Biochemist: What surface of the target does the binder cover?

Structural biologist: The target is a DUF2551 domain-containing protein from Methanocella, possibly one domain of it. The modelled site spans its first helix, a central helix and neighbouring strands and loops. All structures and binding changes here are computational predictions, unconfirmed by measurement.

Biochemist: The target sequence is: MDFVVNEITKRLYEYLATDVHGIRRVVLQAFVKMKSLTADTLHRMLRERGFCITLKQVTAMLGVIHSKLGILHAHKNSYDSRYEYSLKEKYEGIVRKALASI

The starting design, a 93-residue minibinder and our first parent sequence, is: MEDEEEREERYRRLFAQLMDIREEYADFVEDDDFDEDAQGDFSEIIDFFADMLENYSPDRRREFERLLDRREERHGERFASFVERLRRLVRLL

Computed backbone of the complex, before any changes:
Amino acid sequence: MDFVVNEITKRLYEYLATDVHGIRRVVLQAFVKMKSLTADTLHRMLRERGFCITLKQVTAMLGVIHSKLGILHAHKNSYDSRYEYSLKEKYEGIVRKALASI
Amino acid sequence: MEDEEEREERYRRLFAQLMDIREEYADFVEDDDFDEDAQGDFSEIIDFFADMLENYSPDRRREFERLLDRREERHGERFASFVERLRRLVRLL
């Protein structure tokens, strides 16, 4: 629906506009590249890039991106597995465009 | 009787309110007490509500209300307060 996409796009730009440390854009870039991520994988990627961030903080950030923006699928394969997050196909282009404009 | 343009505007307002609740919950999630299961459950609830606005039926509304009931008891008072706000939005459908 046009109003759903318009509202999510607006909030995506606001989310990136407040990216003081550059971490939000790195996270979204990872989703554009990798199709599916867990908190553990993303945590390792961010630590390798020199961000001082805990796994708990990464998990919270993924929840914010998912719940605030609604651009991710979240899936658990089993009761004890970790959530796997992937970028919704209909927002992939919007995310790429937003990342290119900053 | 509500025409199609009026229904679309009402759903647009409901979706904007849903996104405001998402934002408030996201601020809340940065609290030290949050865990991945509560985060996943809230995200599932929000996704269901958004999909319900796109594909509404009384059956999907009943499914959503059952989902809220099941999740509300798992996570305590802070989570339950957000569920109650979602219940108020459902009443506007």
């Amino acid at each position: 629906m046009d109003f759903v996409v318009n509202e999510i796009t607006k909030r995506l730009y606001e989310y990136l506009a407040t990216d003081v440390h550059g971490i939000r854009r790195v996270v979204l870039q990872a989703f554009v590249k990798m199709k599916s991520l867990t908190a553990d994988t993303l945590h390792r990627m961010l630590r390798e890039r020199g961000f001082c961030i805990t796994l708990k903080q990464v998990t919270a950030m993924l929840g914010v991106i998912h719940s605030k923006l609604g651009i991710l699928h979240a899936h658990k394969n089993s009761y004890d597995s970790r959530y796997e997050y992937s970028l919704k196909e209909k927002y992939e282009g919007i995310v790429r465009k937003a990342l290119a404009s900053i | 009787m509500e025409d199609e343009e009026e229904r679309e505007e009402r759903y647009r307002r409901l979706f904007a309110q849903l996104m405001d609740i998402r934002e408030e919950y996201a601020d809340f999630v940065e609290d030290d007490d949050f865990d991945e299961d509560a985060q996943g459950d809230f995200s599932e609830i929000i996704d269901f509500f958004a999909d319900m606005l796109e594909n509404y039926s009384p059956d999907r509304r009943r499914e959503f209300e059952r989902l809220l009931d099941r999740r509300e008891e798992r996570h305590g008072e802070r989570f339950a307060s957000f569920v109650e706000r979602l219940r108020r939005l459902v009443r506007l459908l």

Which direction is binding predicted to move with Val29Ile/Ser43Glu?

Structural biologist: Downward. The replacements enlarge a hydrophobic side chain in binder helix 1 and add charge to helix 2. Neither parent nor mutant docks convincingly, so contacts cannot explain it.

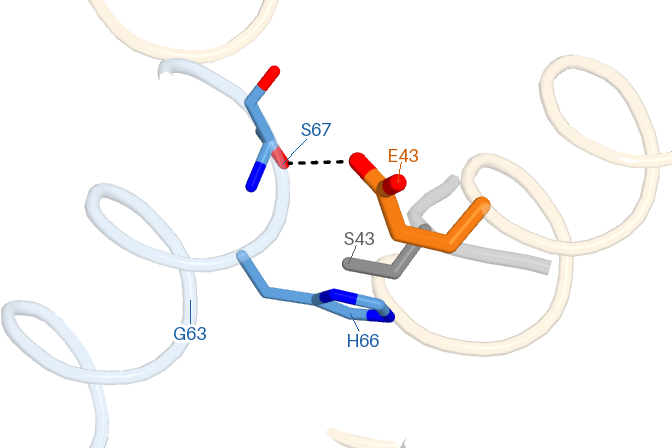
Ser43Glu near target Gly63, His66 and Ser67, with the old side chain gray, the new one orange and target residues blue. Throughout, dashed lines are the polar contacts of just the one model drawn; the text counts only contacts that most of the models share.

Biochemist: Is the Glu8Ala/Asp20Tyr mutant expected to bind worse?

Structural biologist: Yes, worse. Helix 1 gives up two acidic side chains, and there is still no reliable complex to interpret.

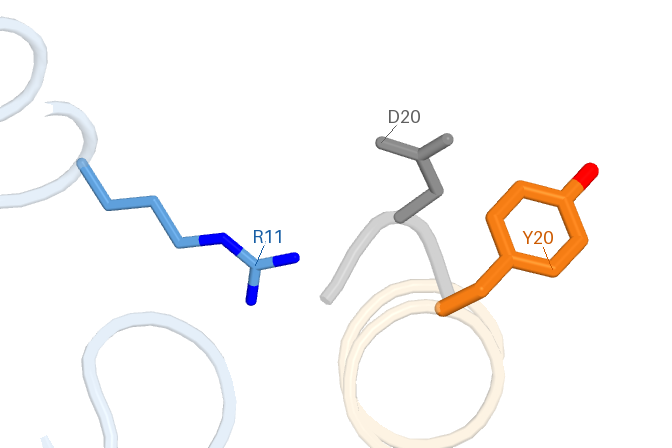
Asp20Tyr near target Arg11.

Biochemist: Is predicted binding better with Phe42Gln?

Structural biologist: No, worse. An amide replaces an aromatic ring in helix 2, but the binder's placement remains too uncertain to say why that hurts.

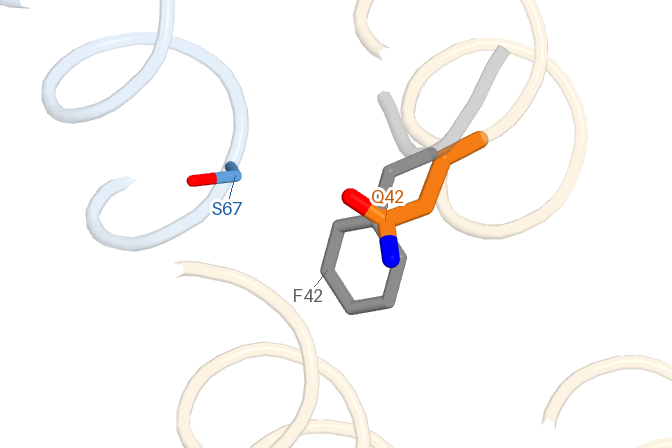
Phe42Gln near target Ser67.

Biochemist: Which way does modelled binding go with Ala26Asp/Asp41Phe?

Structural biologist: Downward. Helix 1 gains a charge and helix 2 trades one for a ring, again without a settled binding mode. The starting design remains the parent sequence.

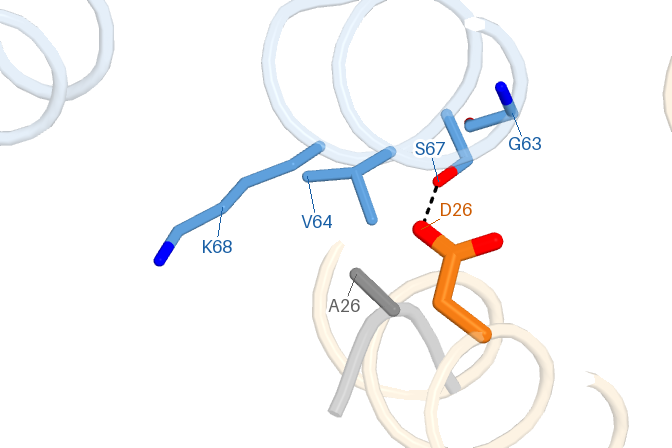
Ala26Asp near target Gly63, Val64, Ser67 and Lys68.

Biochemist: Is Val29Ile/Gln39Met predicted to bind worse?

Structural biologist: No, better, and a credible complex appears. Binder Ile29 rests against target Ala60, Gly63 and Val64, while Met39 also reaches Gly63. Small residues leave this face of the central helix open, which plausibly suits hydrophobic partners. Neither replacement is tested alone, and both enter the parent sequence.

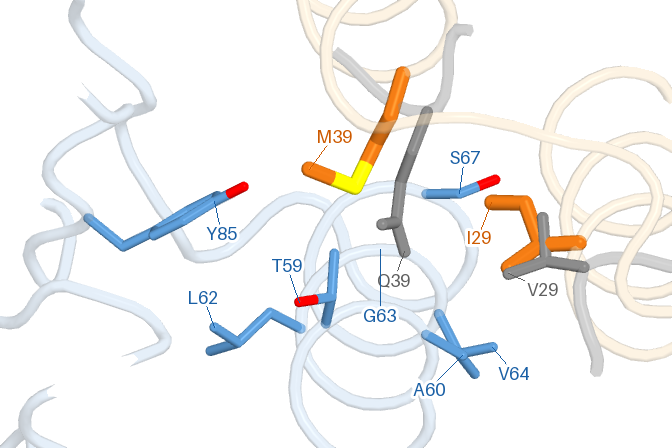
Val29Ile/Gln39Met near target Ala60, Gly63 and Val64.

Biochemist: Should we expect better binding with Arg12Met/Glu23Ile?

Structural biologist: No, worse, and the docking becomes unreliable. In the parent's helix 1, Arg12 touches target Phe3, and Glu23 forms salt bridges with target Arg11 and Lys68. Isoleucine cannot pair with those charges, a likely cost, though Met12 may contribute.

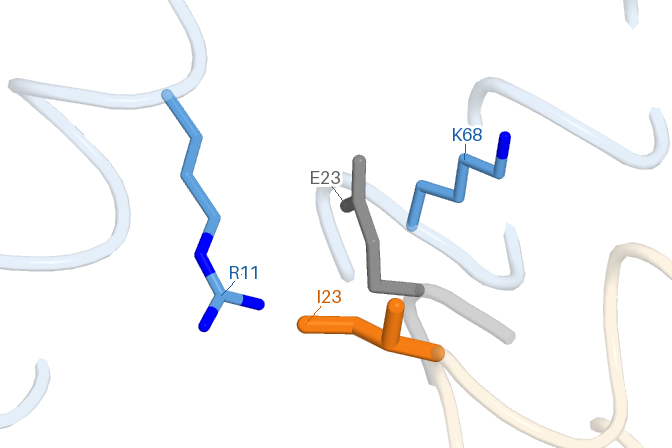
Glu23Ile near target Arg11 and Lys68.

Biochemist: Where does Phe42Met take predicted binding?

Structural biologist: Nowhere; it stays about flat. Binder Phe42 has no lasting target contact, and methionine only grazes target Ser67. Gains elsewhere, including a salt bridge from binder Asp20 to target Arg11, may offset Ile29 leaving Ala60 and Gly63. The parent keeps phenylalanine.

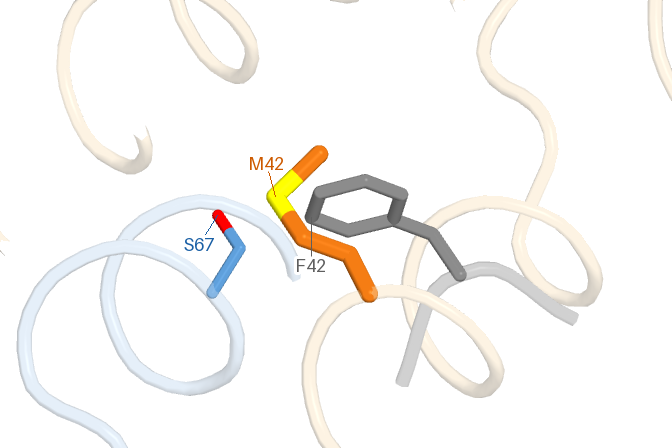
Phe42Met near target Ser67.

Biochemist: Does Met19Lys/Arg22Gln bind worse in the prediction?

Structural biologist: Yes, worse, with no dependable placement. In helix 1, Met19 lies along target Arg11, where lysine would bring like charges together. Binder Arg22, despite sitting near the positive target Lys88, hydrogen-bonds to the backbone of target His66 and Ser67, which the shorter glutamine may not reach. Either replacement could be responsible.

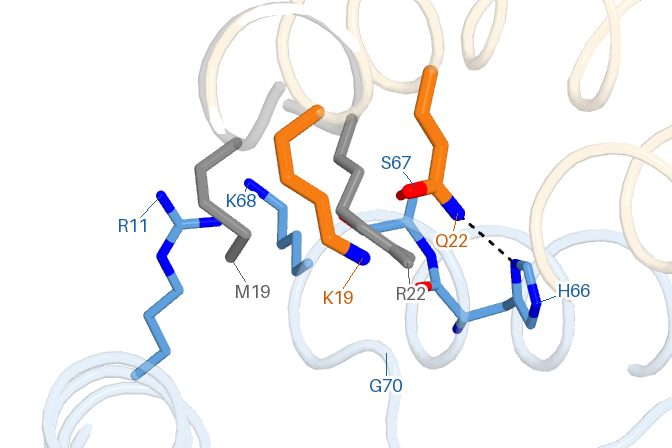
Met19Lys/Arg22Gln near target Arg11, His66 and Ser67.

Biochemist: Is the binder computed to do better with Phe34Ile/Ile46Phe?

Structural biologist: Yes, better. In a binder loop, Phe34 touches target Thr59 and Ala60, whereas isoleucine holds no steady contact. In helix 2, Ile46 makes no stable contact and phenylalanine just brushes target Ser67. Binder Met39 picks up Thr59 while Ile29 loses Ala60. These shifts hardly explain the gain, but both replacements carry forward.

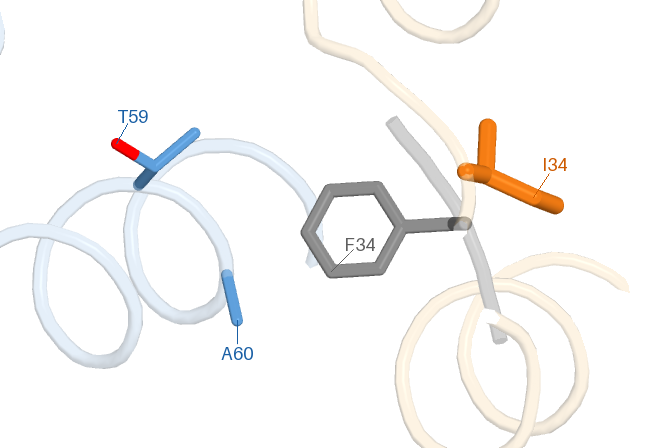
Phe34Ile near target Thr59 and Ala60.

Biochemist: Which direction does predicted binding move with Ser43Leu?

Structural biologist: Upward, by a large margin. From helix 2, the serine touches and hydrogen-bonds to target His66. Leucine gives up that bond but spreads across target Gly63, His66 and Ser67. Binder Ile29 regains Ala60 and Met39 regains Gly63, though binder Asp41 loses a hydrogen bond to target Tyr83. Leucine probably fills the space over the glycine, and a preference for hydrophobic bulk also fits the earlier mutant containing Glu43. Leu43 joins the parent sequence.

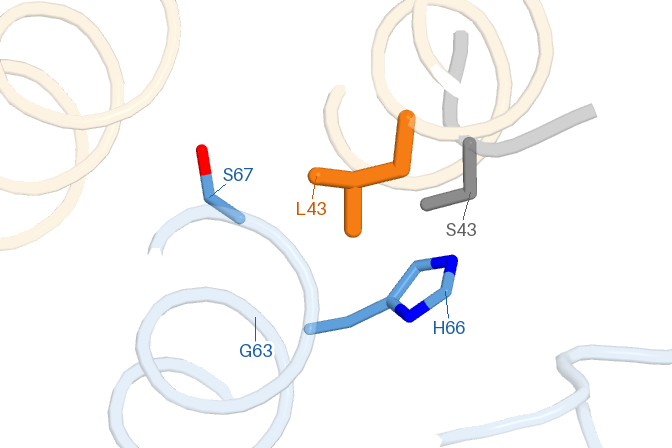
Ser43Leu near target Gly63, His66 and Ser67.

Biochemist: Is Arg22Glu/Ile29Gln/Asp35Glu expected to bind worse?

Structural biologist: Yes, far worse, and the complex is no longer well defined. Glutamate cannot donate Arg22's hydrogen bonds to the target backbone, and glutamine puts a polar group where Ile29 covers target Ala60, Gly63 and Val64. Asp35, in a binder loop, has no regular partner, so I suspect the other two replacements.

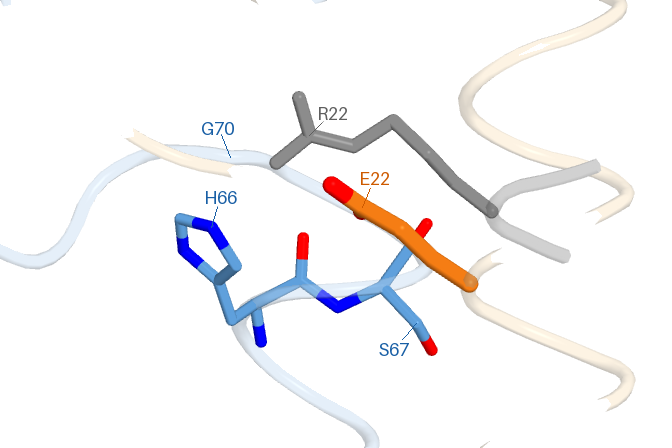
Arg22Glu near target His66, Ser67 and Gly70.

Biochemist: Does modelled binding improve with Phe15Ile?

Structural biologist: No, it worsens. From helix 1, Phe15 covers target Phe3, Val4 and Glu7. Isoleucine keeps Phe3 and Val4 but misses Glu7. Binder Tyr11 and Met19 gain contacts without making up the difference, suggesting that the broad ring fits the target's first helix better.

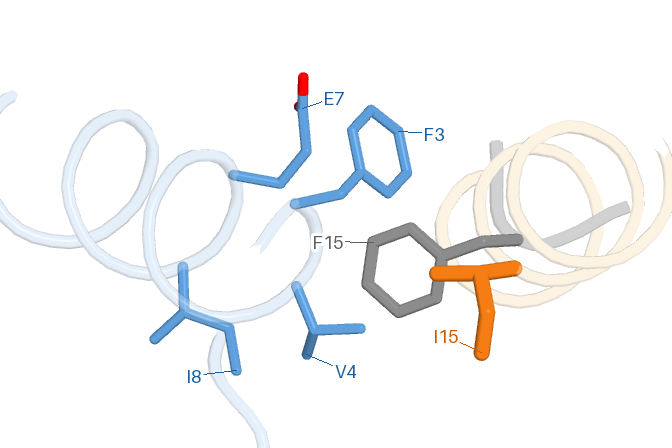
Phe15Ile near target Phe3, Val4, Glu7 and Ile8.

Biochemist: Which way does computed binding go with Glu30Gln?

Structural biologist: Nowhere; it is essentially unchanged. Both side chains lean from helix 1 onto target Val64, so their similar shape seems to matter more than charge. The parent keeps glutamate.

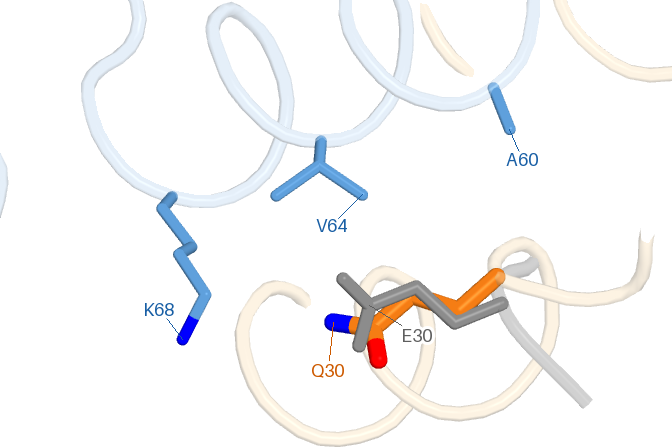
Glu30Gln near target Ala60, Val64 and Lys68.

Biochemist: Is Ala16Leu/Ser81Asp predicted to bind worse?

Structural biologist: No, better. Ala16 in helix 1 has no consistent contact, whereas leucine reaches target Phe3 and Glu7, although binder Glu23 stops resting against target Lys68. Position 81, in helix 4, stays out of steady contact either way. The added hydrophobic coverage is the likelier cause, but it is not isolated. Both replacements are kept.

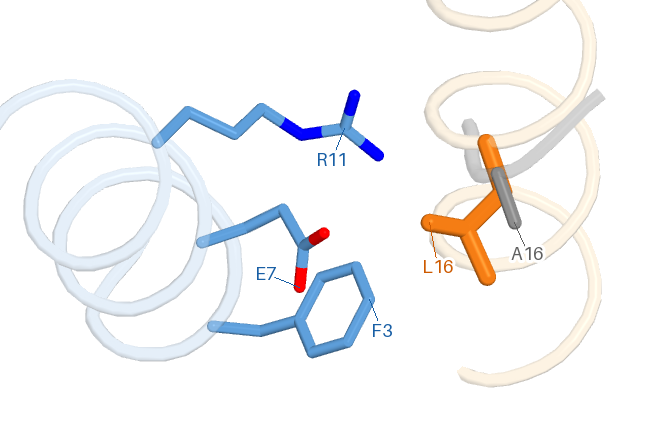
Ala16Leu near target Phe3, Glu7 and Arg11.

Biochemist: Do the predictions show better binding with Arg12Glu/Ile45Val/Ser57Arg?

Structural biologist: Yes, better. Binder position 12 touches target Phe3 with either charge, while position 45 in helix 2 and position 57 in a loop have no lasting contact before or after. Binder Leu43 gains target Ala74 and Glu44 settles against target Tyr83, as Ile29 loses Val64. The binder may seat slightly differently, but no single replacement accounts for the gain. All three pass into the parent sequence.

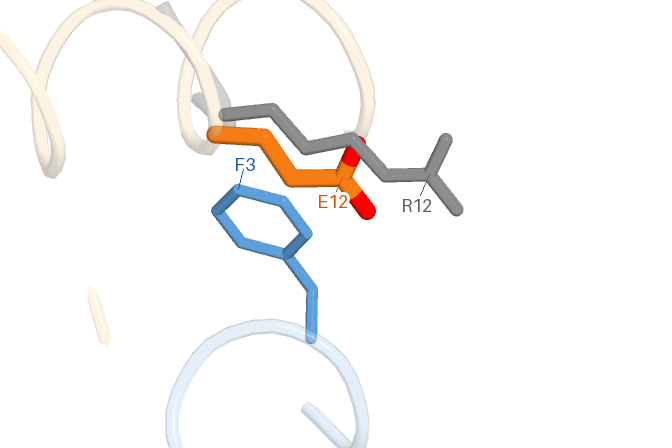
Arg12Glu near target Phe3.

Biochemist: Which direction is binding expected to move with Gly40Met/Asp41Trp/Asp47Thr?

Structural biologist: Sharply downward. All three sit in helix 2. Gly40 only skims target Tyr83, while methionine contacts Ala74, Tyr83 and Tyr85. However, binder Asp41 hydrogen-bonds to Tyr83 in this parent, and tryptophan finds no stable partner. Binder Asp47 hydrogen-bonds to target His66 and forms a salt bridge with Lys88, whereas threonine scarcely reaches the lysine. Binder Arg22, Ile29 and Leu43 also lose contacts. The lost polar pairings probably outweigh the new packing, though methionine could itself be crowding the interface.

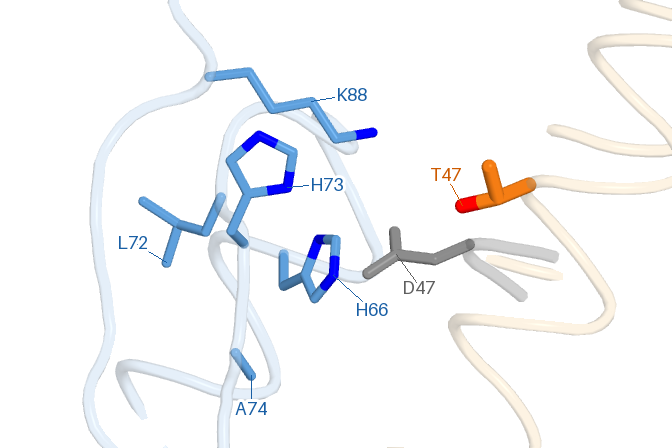
Asp47Thr near target His66, Ala74 and Lys88.

Biochemist: So which design is best overall?

Structural biologist: The parent sequence that last mutant came from, carrying Arg12Glu/Ala16Leu/Val29Ile/Phe34Ile/Gln39Met/Ser43Leu/Ile45Val/Ile46Phe/Ser57Arg/Ser81Asp. It has a confidently modelled interface and is predicted to bind far better than the start.

Its sequence is: MEDEEEREERYERLFLQLMDIREEYADFIEDDDIDEDAMGDFLEVFDFFADMLENYRPDRRREFERLLDRREERHGERFADFVERLRRLVRLL

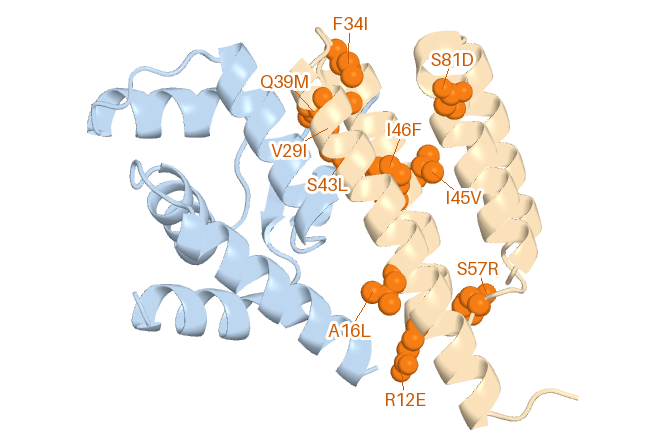
The final complex, with the target pale blue, the binder pale orange and side chains that differ from the start as orange spheres.

Biochemist: What does this target want from a binder?

Structural biologist: The predictions favor hydrophobic coverage of two patches. Binder Ile29, Met39 and Leu43 cover the central helix around target Gly63, with the clearest evidence for leucine at 43. Binder Phe15 and Leu16 cover the area around target Phe3, where position 15 prefers phenylalanine to isoleucine, and Met19 lies along target Arg11 nearby.

Around these patches, they favor matched polar partners: binder Arg22 for the backbone of target His66 and Ser67, Glu23 for Arg11, Asp41 for Tyr83, and Asp47 for His66 and Lys88. That evidence comes from combined replacements, so individual contributions are uncertain. The final model also pairs binder Asp33, Asp37 and Glu54 with target Lys56, Lys76 and Lys90 respectively, though no mutant tests them. Position 30 tolerates glutamine, and position 42 methionine.

The predictions argue against polar side chains at 29 or 43, a positive charge facing target Arg11, and giving up Arg22 or the paired acidic residues, even when added bulk makes new contacts.